# Antibody variants against a Luteimonas DUF2188 domain-containing protein

Target, a DUF2188 domain-containing protein from Luteimonas: MSGSILRLLRSGGGWQLLDGETPIFWFPERAKGLEIAQLMAEARALNHGEPVTVQAQTDDGELETLATPGVA

Starting antibody Fv, with heavy chain (HC) and light chain (LC) each numbered sequentially: VH: EVQLVQSGAEVKKPGESLKISCKGSGYDFTSNMMGWVRQMPGKGLEWMGIILPYDSWTRYSPSFQGQVTISADKSITTAYLQWSSLKASDTAMYYCARINYSTPEIELHWGQGTLVTVSS VL: DIVMTQTPLSSPVTLGQPASISCRSSQSLVNSDGKDSLYWLQQRPGQPPRLLIYEGSLRASGVPDRFSGSGAGTDFTLKISRVEAEDVGVYYCMQDLKLRFTFGGGTKVEIK

Folding the sequences together gives this model.
């Protein structure tokens, strides 16, 4: 399996962060979920050279792919 | 009850190594950020870096990148701050801080501090 | 990194009188949810810091209502409406935007 996918999905009145298919952290606020996901992506890219995809659900329920810092 | 208990005060000489600890209890250690903060004698607070124990990933403030190592051991719910070669300017109080973003109000808990004295 | 500038450096105050502390950031502290990533901490002599205010203006649990925070974006103020002896200490603003934490330089509140 090449690369990592981190997804932040609306769940339970807040936001569920998934590492692949595994739910790992839940946040009442989307902004903190995104910041945590982006930290994890940055660290994985720097330490292991893994491609990391960060996706987040919008208010409309669509899934957007976010820029991954540190992979350049 | 959330508790952060830090290791005891240290008196060291320049050039010696040191690893101080912060043991967290009463919460899920792996899902909470842990940070380290320096306070030099008579000075303000300085953020050194953070760790997310889930992945053991760290982010250091620029002034501390390459100067210290932050790590964690999930099996004993303990975070560490480590120097390979201490300098007299490392004399300071060091605090650990737990940051919980999974509640509507951010939760911020502090250890009691570890005084490190580095002198000849 | 975002630079946090506090004024004044020292605030000697007569008991029962107000104190006002300013914090200015080098960049906007507004996060992607439109909230200010600004905190006020109190450090009493010989103690670790304590959270007073989060999101620029919201009091943490157990914090007396004589503490209030205001401001937005880059300019923030902490006010103590009536200073009590237990309020002596150093006050810090802090920001955590994008998990890149920085402190202000601190403001010492003392009784004159």
């Amino acid at each position: 399996m090449s690369g990592s996918i981190l997804r932040l999905l609306r769940s339970g009145g807040g936001w569920q962060l998934l590492d692949g298919e595994t739910p790992i952290f839940w946040f009442p606020e989307r902004a903190k979920g995104l910041e945590i996901a982006q930290l994890m992506a940055e660290a994985r890219a720097l330490n292991h050279g893994e491609p990391v995809t960060v996706q987040a659900q919008t208010d409309d329920g669509e899934l957007e792919t976010l820029a991954t810092p540190g992979v350049a | 009850e959330v508790q952060l208990v830090q290791s005891g005060a240290e008196v060291k000489k320049p050039g010696e190594s040191l690893k101080i600890s912060c043991k967290g209890s009463g919460y899920d250690f792996t899902s909470n950020m842990m940070g380290w903060v320096r306070q030099m004698p008579g000075k303000g607070l300085e953020w050194m870096g953070i760790i997310l124990p889930y992945d053991s990933w760290t982010r250091y403030s620029p002034s501390f990148q390459g100067q210290v190592t932050i790590s964690a051991d999930k099996s004993i719910t303990t975070a560490y701050l480590q120097w390979s070669s201490l300098k007299a300017s490392d004399t300071a109080m060091y605090y650990c801080a737990r940051i919980n973003y999974s509640t509507p109000e951010i939760e911020l808990h502090w250890g009691q501090g570890t005084l490190v004295t580095v002198s000849s | 990194d975002i630079v946090m500038t506090q004024t004044p450096l020292s605030s000697p105050v007569t008991l029962g009188q107000p104190a006002s502390i300013s914090c200015r950031s080098s960049q906007s502290l507004v996060n992607s949810d439109g909230k200010d990533s600004l905190y006020w901490l109190q450090q009493r002599p010989g103690q670790p810091p304590r959270l007073l205010i989060y999101e620029g203006s919201l009091r943490a649990s157990g914090v007396p209502d004589r503490f209030s925070g205001s401001g937005a974006g880059t300019d923030f103020t902490l006010k103590i409406s009536r200073v009590e002896a237990e309020d002596v200490g150093v006050y810090y603003c802090m920001q955590d935007l994008k998990l890149r934490f920085t402190f202000g330089g601190g403001t010492k509140v003392e009784i004159k």

Every structure and binding outcome here is predicted rather than measured.

## Round 1

The variant with HC S31T, HC T103N and LC N31I is predicted to bind far more weakly than the starting parent sequence.

HC residue 31 moves from target Phe25 to Ile24, and LC residue 31 from target Ala31 to Glu29. HC Asn103 gains contacts with target Gly12 and Trp26, but the pose shifts and HC Met33 loses target Ile36 and Leu39. That lost hydrophobic packing may explain the drop, though no single swap can be blamed. The parent sequence stays.

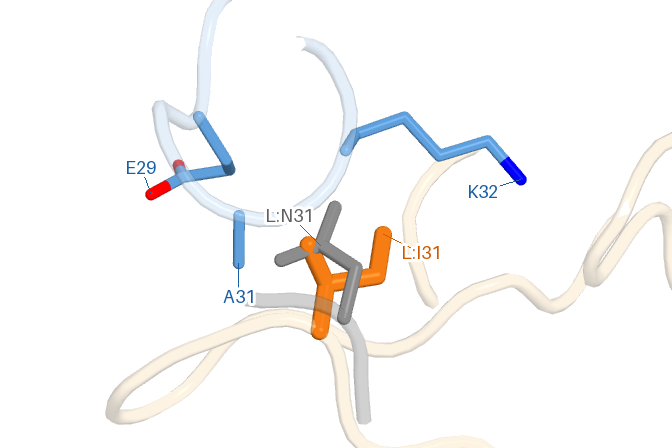
LC N31I near target Glu29, Ala31 and Lys32, with the old binder laid onto the new pose (old side chain gray, new orange, target residues blue). Throughout, dashed lines are the polar contacts of just the one model drawn; some don't hold up in repeat predictions, and the text doesn't count them.

## Round 2

With HC S31Y, HC Y54T and LC R100H, the modelled interaction keeps roughly the strength of the parent sequence.

Shrinking HC Tyr54 removes its hydrogen bond to target Asp19 and most packing against Ile24, Phe25 and Met40. HC Tyr31 covers target Ile24 and Phe25, perhaps compensating. LC His100 loses the salt bridge to target Glu42, which still pairs with HC Arg59. The swaps are not kept.

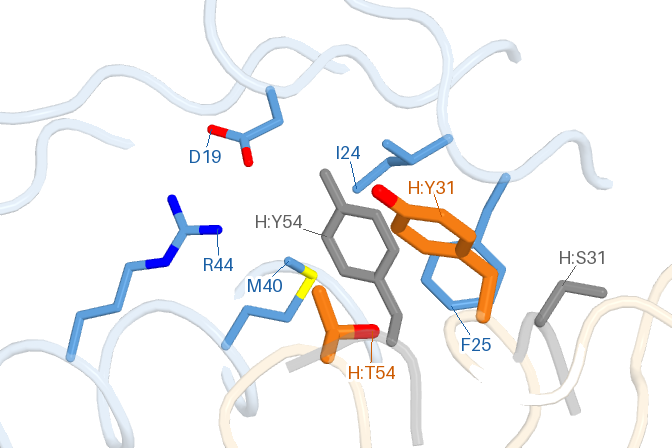
HC Y54T and HC S31Y beside target Asp19, Ile24, Phe25 and Met40.

## Round 3

What HC T30V and HC Y101F do, basically, is leave predicted binding as it was.

HC Thr30 only grazes target Phe25, so valine has little to lose. HC Phe101 keeps tyrosine's contacts with target Phe27 and Lys32 and adds Ile36, suggesting that the hydroxyl is dispensable. The parent sequence is unchanged.

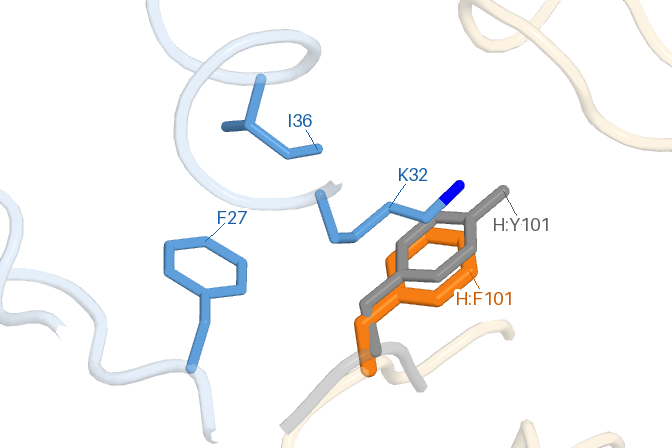
HC Y101F among target Phe27, Lys32 and Ile36.

## Round 4

For HC L52Q, HC Y54F and HC T103A, the prediction reads: probably a far worse binder.

The variant cannot be placed reliably, so its contacts are unknown. In the parent sequence, HC Leu52 and Tyr54 cover target Phe25 and Met40, while HC Thr103 only brushes target Pro28. Polar glutamine may suit this hydrophobic patch poorly, and phenylalanine cannot hydrogen-bond to target Asp19. The swaps are dropped.

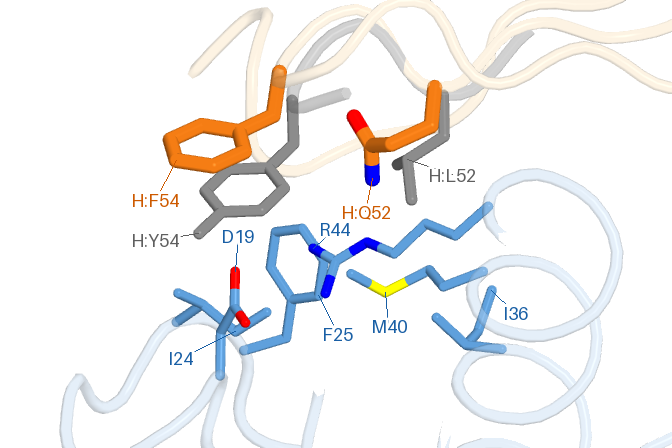
HC Y54F and HC L52Q laid onto the earlier pose, near target Asp19, Phe25 and Met40.

## Round 5

The HC S31R, HC L52F and LC D96T variant is a weaker predicted binder than the parent sequence.

HC Phe52 retains leucine's contacts, but HC Arg31 meets target Ile24 instead of Phe25, and HC Tyr54 also loses that ring. LC Thr96 gives up aspartate's salt bridge to target Lys32. Either the lost charge pair or the disturbed packing could be responsible. Nothing carries forward.

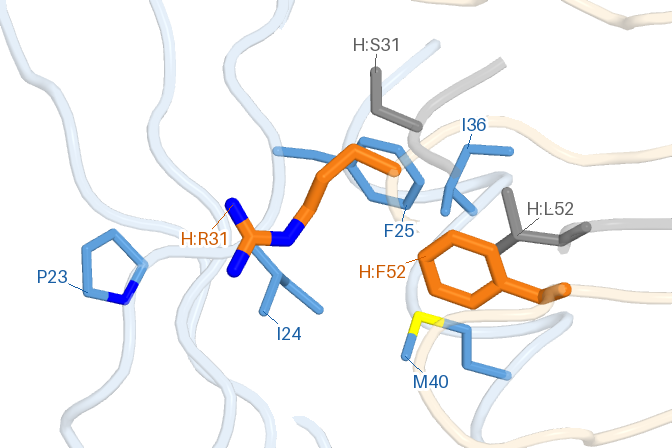
HC L52F and HC S31R near target Ile24, Phe25 and Met40.

## Round 6

With HC R59H, HC Y101I and LC S32M, the computed interaction loses strength against the parent sequence.

HC His59 loses arginine's salt bridge to target Glu42 and its packing against Leu39. HC Ile101 keeps target Phe27 but exchanges Lys32 for Ile36. LC Met32 rests against target Ala31 and Leu34, which serine hardly reaches, yet this apparently cannot offset the losses. The parent sequence stays.

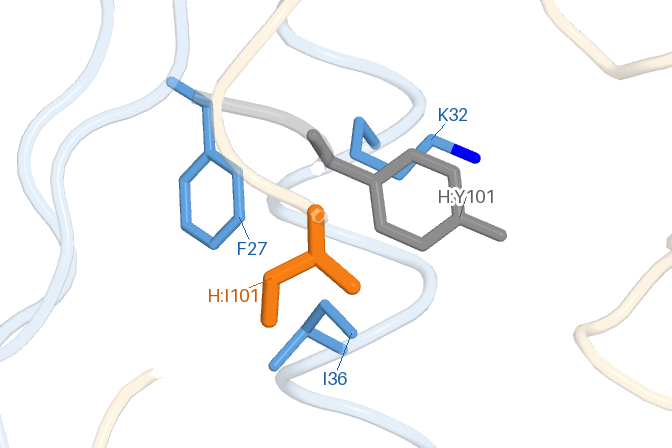
HC Y101I beside target Phe27, Lys32 and Ile36.

## Round 7

What HC Y101E and LC N31R do is sharply reduce predicted binding.

No dependable pose emerges, so we can reason only from the old contacts. Glutamate removes the ring lying against target Phe27 and Lys32, while arginine may be too bulky for asparagine's place beside target Ala31. Neither swap is kept.

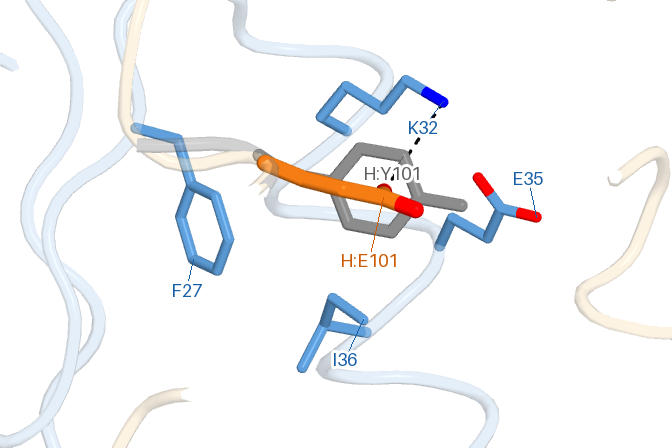
HC Y101E with target Phe27, Lys32, Glu35 and Ile36.

## Round 8

HC Y54L with HC Y101V probably makes a much worse binder, according to the prediction.

The new pose is again uncertain. Both swaps replace rings with smaller aliphatic groups, which may leave target Phe25 and Phe27 poorly covered. Unlike in round 2, no new ring is supplied nearby. The parent sequence remains.

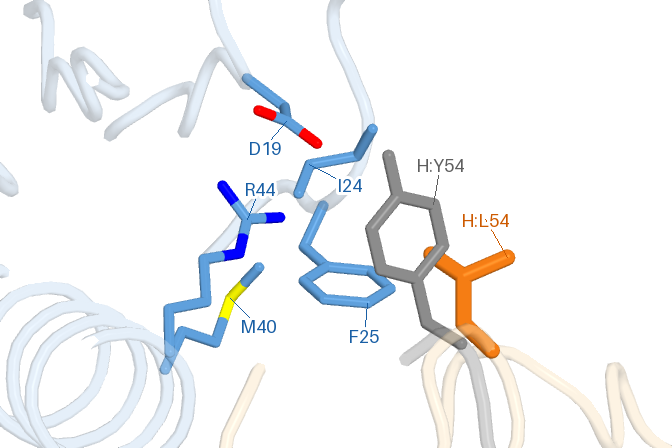
HC Y54L laid onto the earlier pose, near target Asp19, Ile24, Phe25 and Met40.

## Round 9

The HC W57F and HC Y101D variant is expected to bind more weakly than the parent sequence.

HC Phe57 keeps target Ala43 and Arg44, exchanging Asn47 and His48 for Met40. HC Asp101 still touches target Phe27 and Lys32, but neighbouring HC Ser102 loses its hydrogen bond to the target Trp26 backbone. A small carboxylate is plausibly a poor substitute for a ring here. The pair is set aside.

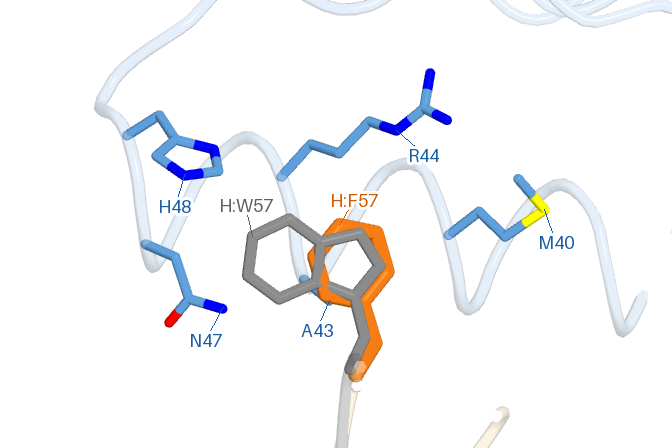
HC W57F near target Met40, Ala43, Arg44, Asn47 and His48.

## Round 10

With HC S102W and LC L99E, the modelled interaction loses a great deal of strength.

HC Trp102 lies against target Phe25, Trp26 and Phe27 but lacks serine's bond to the target backbone. LC Glu99 gains a salt bridge to target Lys32, yet puts negative charge beside target Glu35 and hydrophobic Ile36 and Leu39, where leucine sits in the parent sequence. Either change could outweigh the added contacts, and both are dropped.

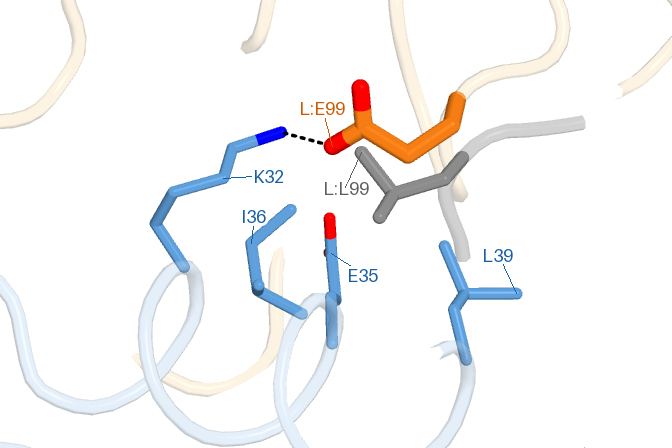
LC L99E among target Lys32, Glu35, Ile36 and Leu39.

## Round 11

What HC M33I and HC S102Q do, basically, is boost predicted binding.

HC Gln102 preserves serine's hydrogen bond to the target Trp26 backbone while adding packing along Phe25, Trp26 and Phe27. A polar amide suits the exposed backbone of this strand. HC Ile33 keeps target Ile36 and releases Leu39. The two contributions cannot be separated, and both swaps enter the parent sequence.

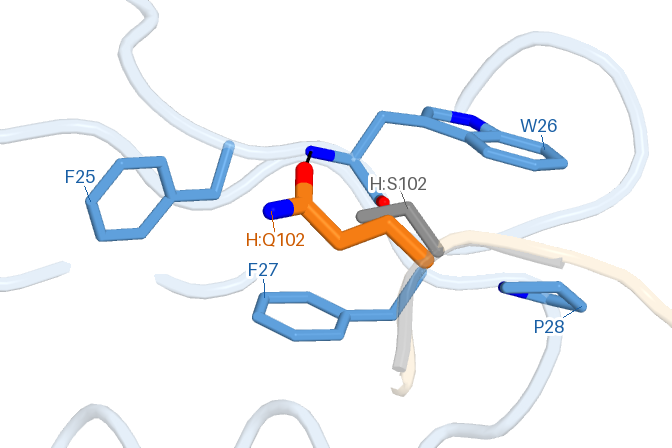
HC S102Q alongside target Phe25, Trp26, Phe27 and Pro28.

## Round 12

For HC W57F and LC L58N, the prediction reads: probably a better binder.

In the current parent sequence, HC Trp57 touches target Ala43 and Asn47. Phenylalanine instead meets Met40, Ala43 and Arg44 on the target helix. LC residue 58 makes no lasting contact before or after, so the HC swap is the likelier contributor, though it is not isolated. This also hints that HC Y101D is the liability in round 9. HC Phe57 and LC Asn58 carry forward.

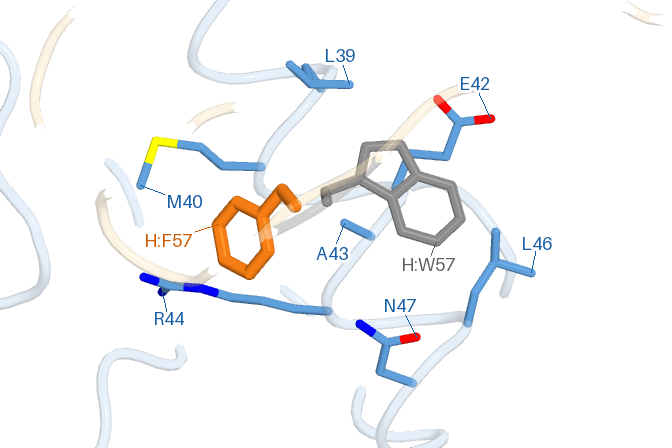
HC W57F beside target Met40, Ala43, Arg44 and Asn47.

## Round 13

The HC R59Y, LC Y39R and LC R100Y variant is a far weaker predicted binder than the parent sequence.

Target Glu42 loses its arginine partners, although HC Tyr59 still contacts target Leu39. LC Arg39 loses tyrosine's faint contact with target Lys32. Round 2 tolerates replacing LC Arg100 while HC Arg59 remains, so leaving the target glutamate wholly unpaired is a plausible cost. None of these swaps is retained.

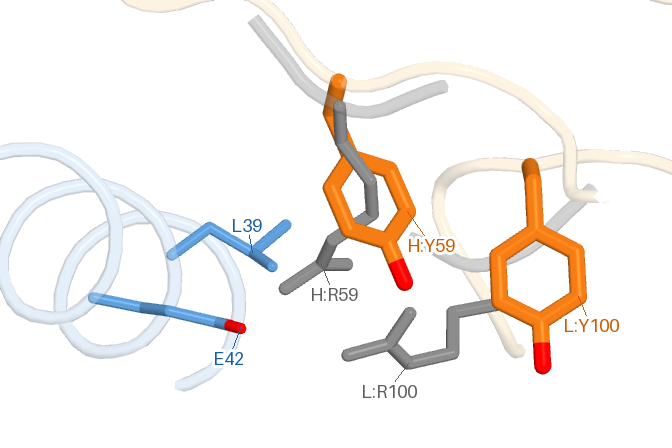
HC R59Y and LC R100Y near target Leu39 and Glu42.

## Round 14

With HC D55Q, HC Y101I and HC I106H, the computed interaction loses strength against the parent sequence.

HC Gln55 turns a salt bridge with target Arg44 into a hydrogen bond, while HC His106 gains a hydrogen bond to target Glu29. HC Ile101 touches the same residues as tyrosine, but HC Gln102 loses packing against target Phe25 and Trp26. The missing charge pair or looser strand contact may be responsible. The parent sequence stays.

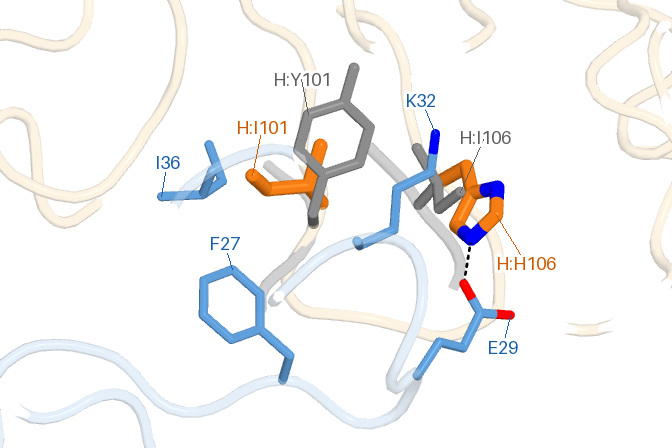
HC Y101I and HC I106H with target Phe27, Glu29, Lys32 and Ile36.

## Round 15

The effect of HC Q102W and LC D33Y is to reduce predicted binding greatly.

The variant has no trustworthy pose. Both original residues hydrogen-bond to target backbone: HC Gln102 at target Trp26, and LC Asp33 at target Arg30 and Ala31. The latter pair begins a helix, where aspartate is a natural partner for free backbone NH groups. Bulky rings probably cannot reproduce these bonds. Both swaps are discarded.

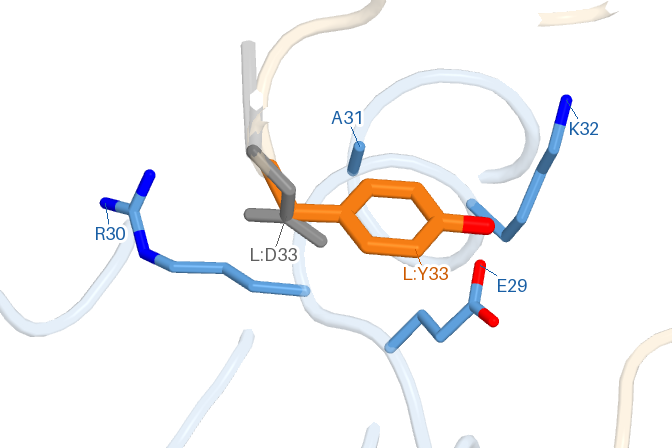
LC D33Y laid onto the earlier pose, near target Glu29, Arg30 and Ala31.

## Round 16

HC F57A, HC Q102N and LC K98L together probably make a better binder, according to the prediction.

HC Ala57 exchanges the ring's contacts for target Leu39, while HC Asp55 gains target Met40 and no longer sits near the like charge of target Asp19. HC Asn102 sheds glutamine's packing but keeps the bond to target Trp26, suggesting that the bond matters more. LC Leu98 retains the hydrogen bond from its own backbone to target Glu35 and adds packing there. No swap can take sole credit, and all three are kept.

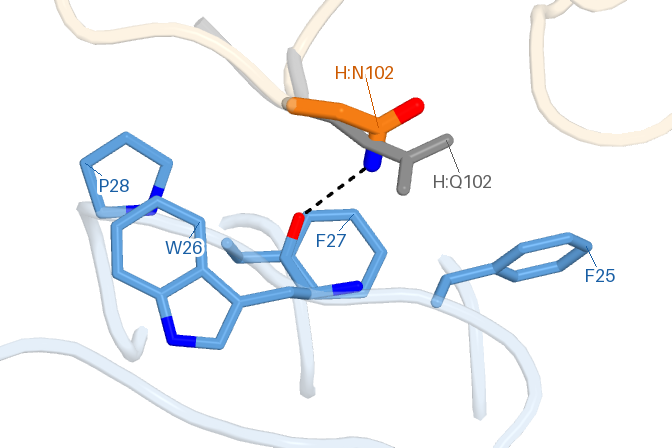
HC Q102N alongside target Phe25, Trp26, Phe27 and Pro28.

## What this target wants from a binder

The round 16 variant ranks highest and is predicted to bind far better than the start. It carries HC M33I, HC W57A, HC S102N, LC L58N and LC K98L.

Final sequence: VH: EVQLVQSGAEVKKPGESLKISCKGSGYDFTSNIMGWVRQMPGKGLEWMGIILPYDSATRYSPSFQGQVTISADKSITTAYLQWSSLKASDTAMYYCARINYNTPEIELHWGQGTLVTVSS VL: DIVMTQTPLSSPVTLGQPASISCRSSQSLVNSDGKDSLYWLQQRPGQPPRLLIYEGSNRASGVPDRFSGSGAGTDFTLKISRVEAEDVGVYYCMQDLLLRFTFGGGTKVEIK

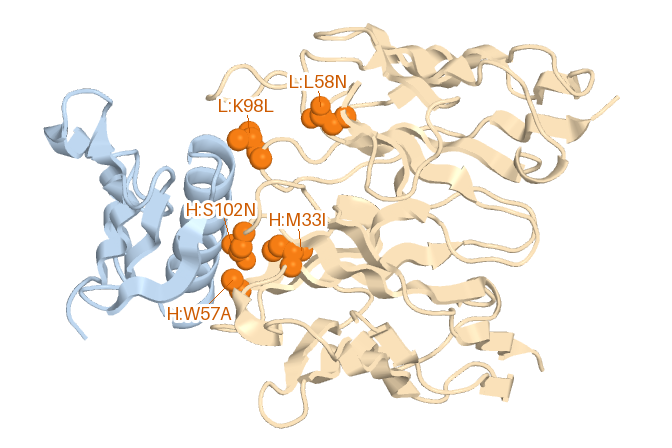
The final complex, with the target pale blue, the binder pale orange and side chains that differ from the start as orange spheres.

The predictions favor hydrophobic cover across the target's strand and helix. HC Leu52 and Tyr54 cover target Phe25 and Met40, while HC Ile33 and LC Leu99 meet target Ile36. HC position 101 does best with tyrosine or phenylalanine against target Phe27 and Lys32. HC position 57 needs no large ring.

Around this core, they favor polar side chains that bond to target backbone: asparagine or glutamine at HC 102, and aspartate at LC 33. They also favor pairing HC Asp55 with target Arg44, LC Asp96 with target Lys32, and HC Arg59 with target Glu42, where LC Arg100 appears more dispensable.

Because the swaps come in groups, the cautions are inferences. The predictions argue against tryptophan at HC 102, acidic or aliphatic residues at HC 101, negative charge at LC 99, and leaving target Glu42 without a positive partner.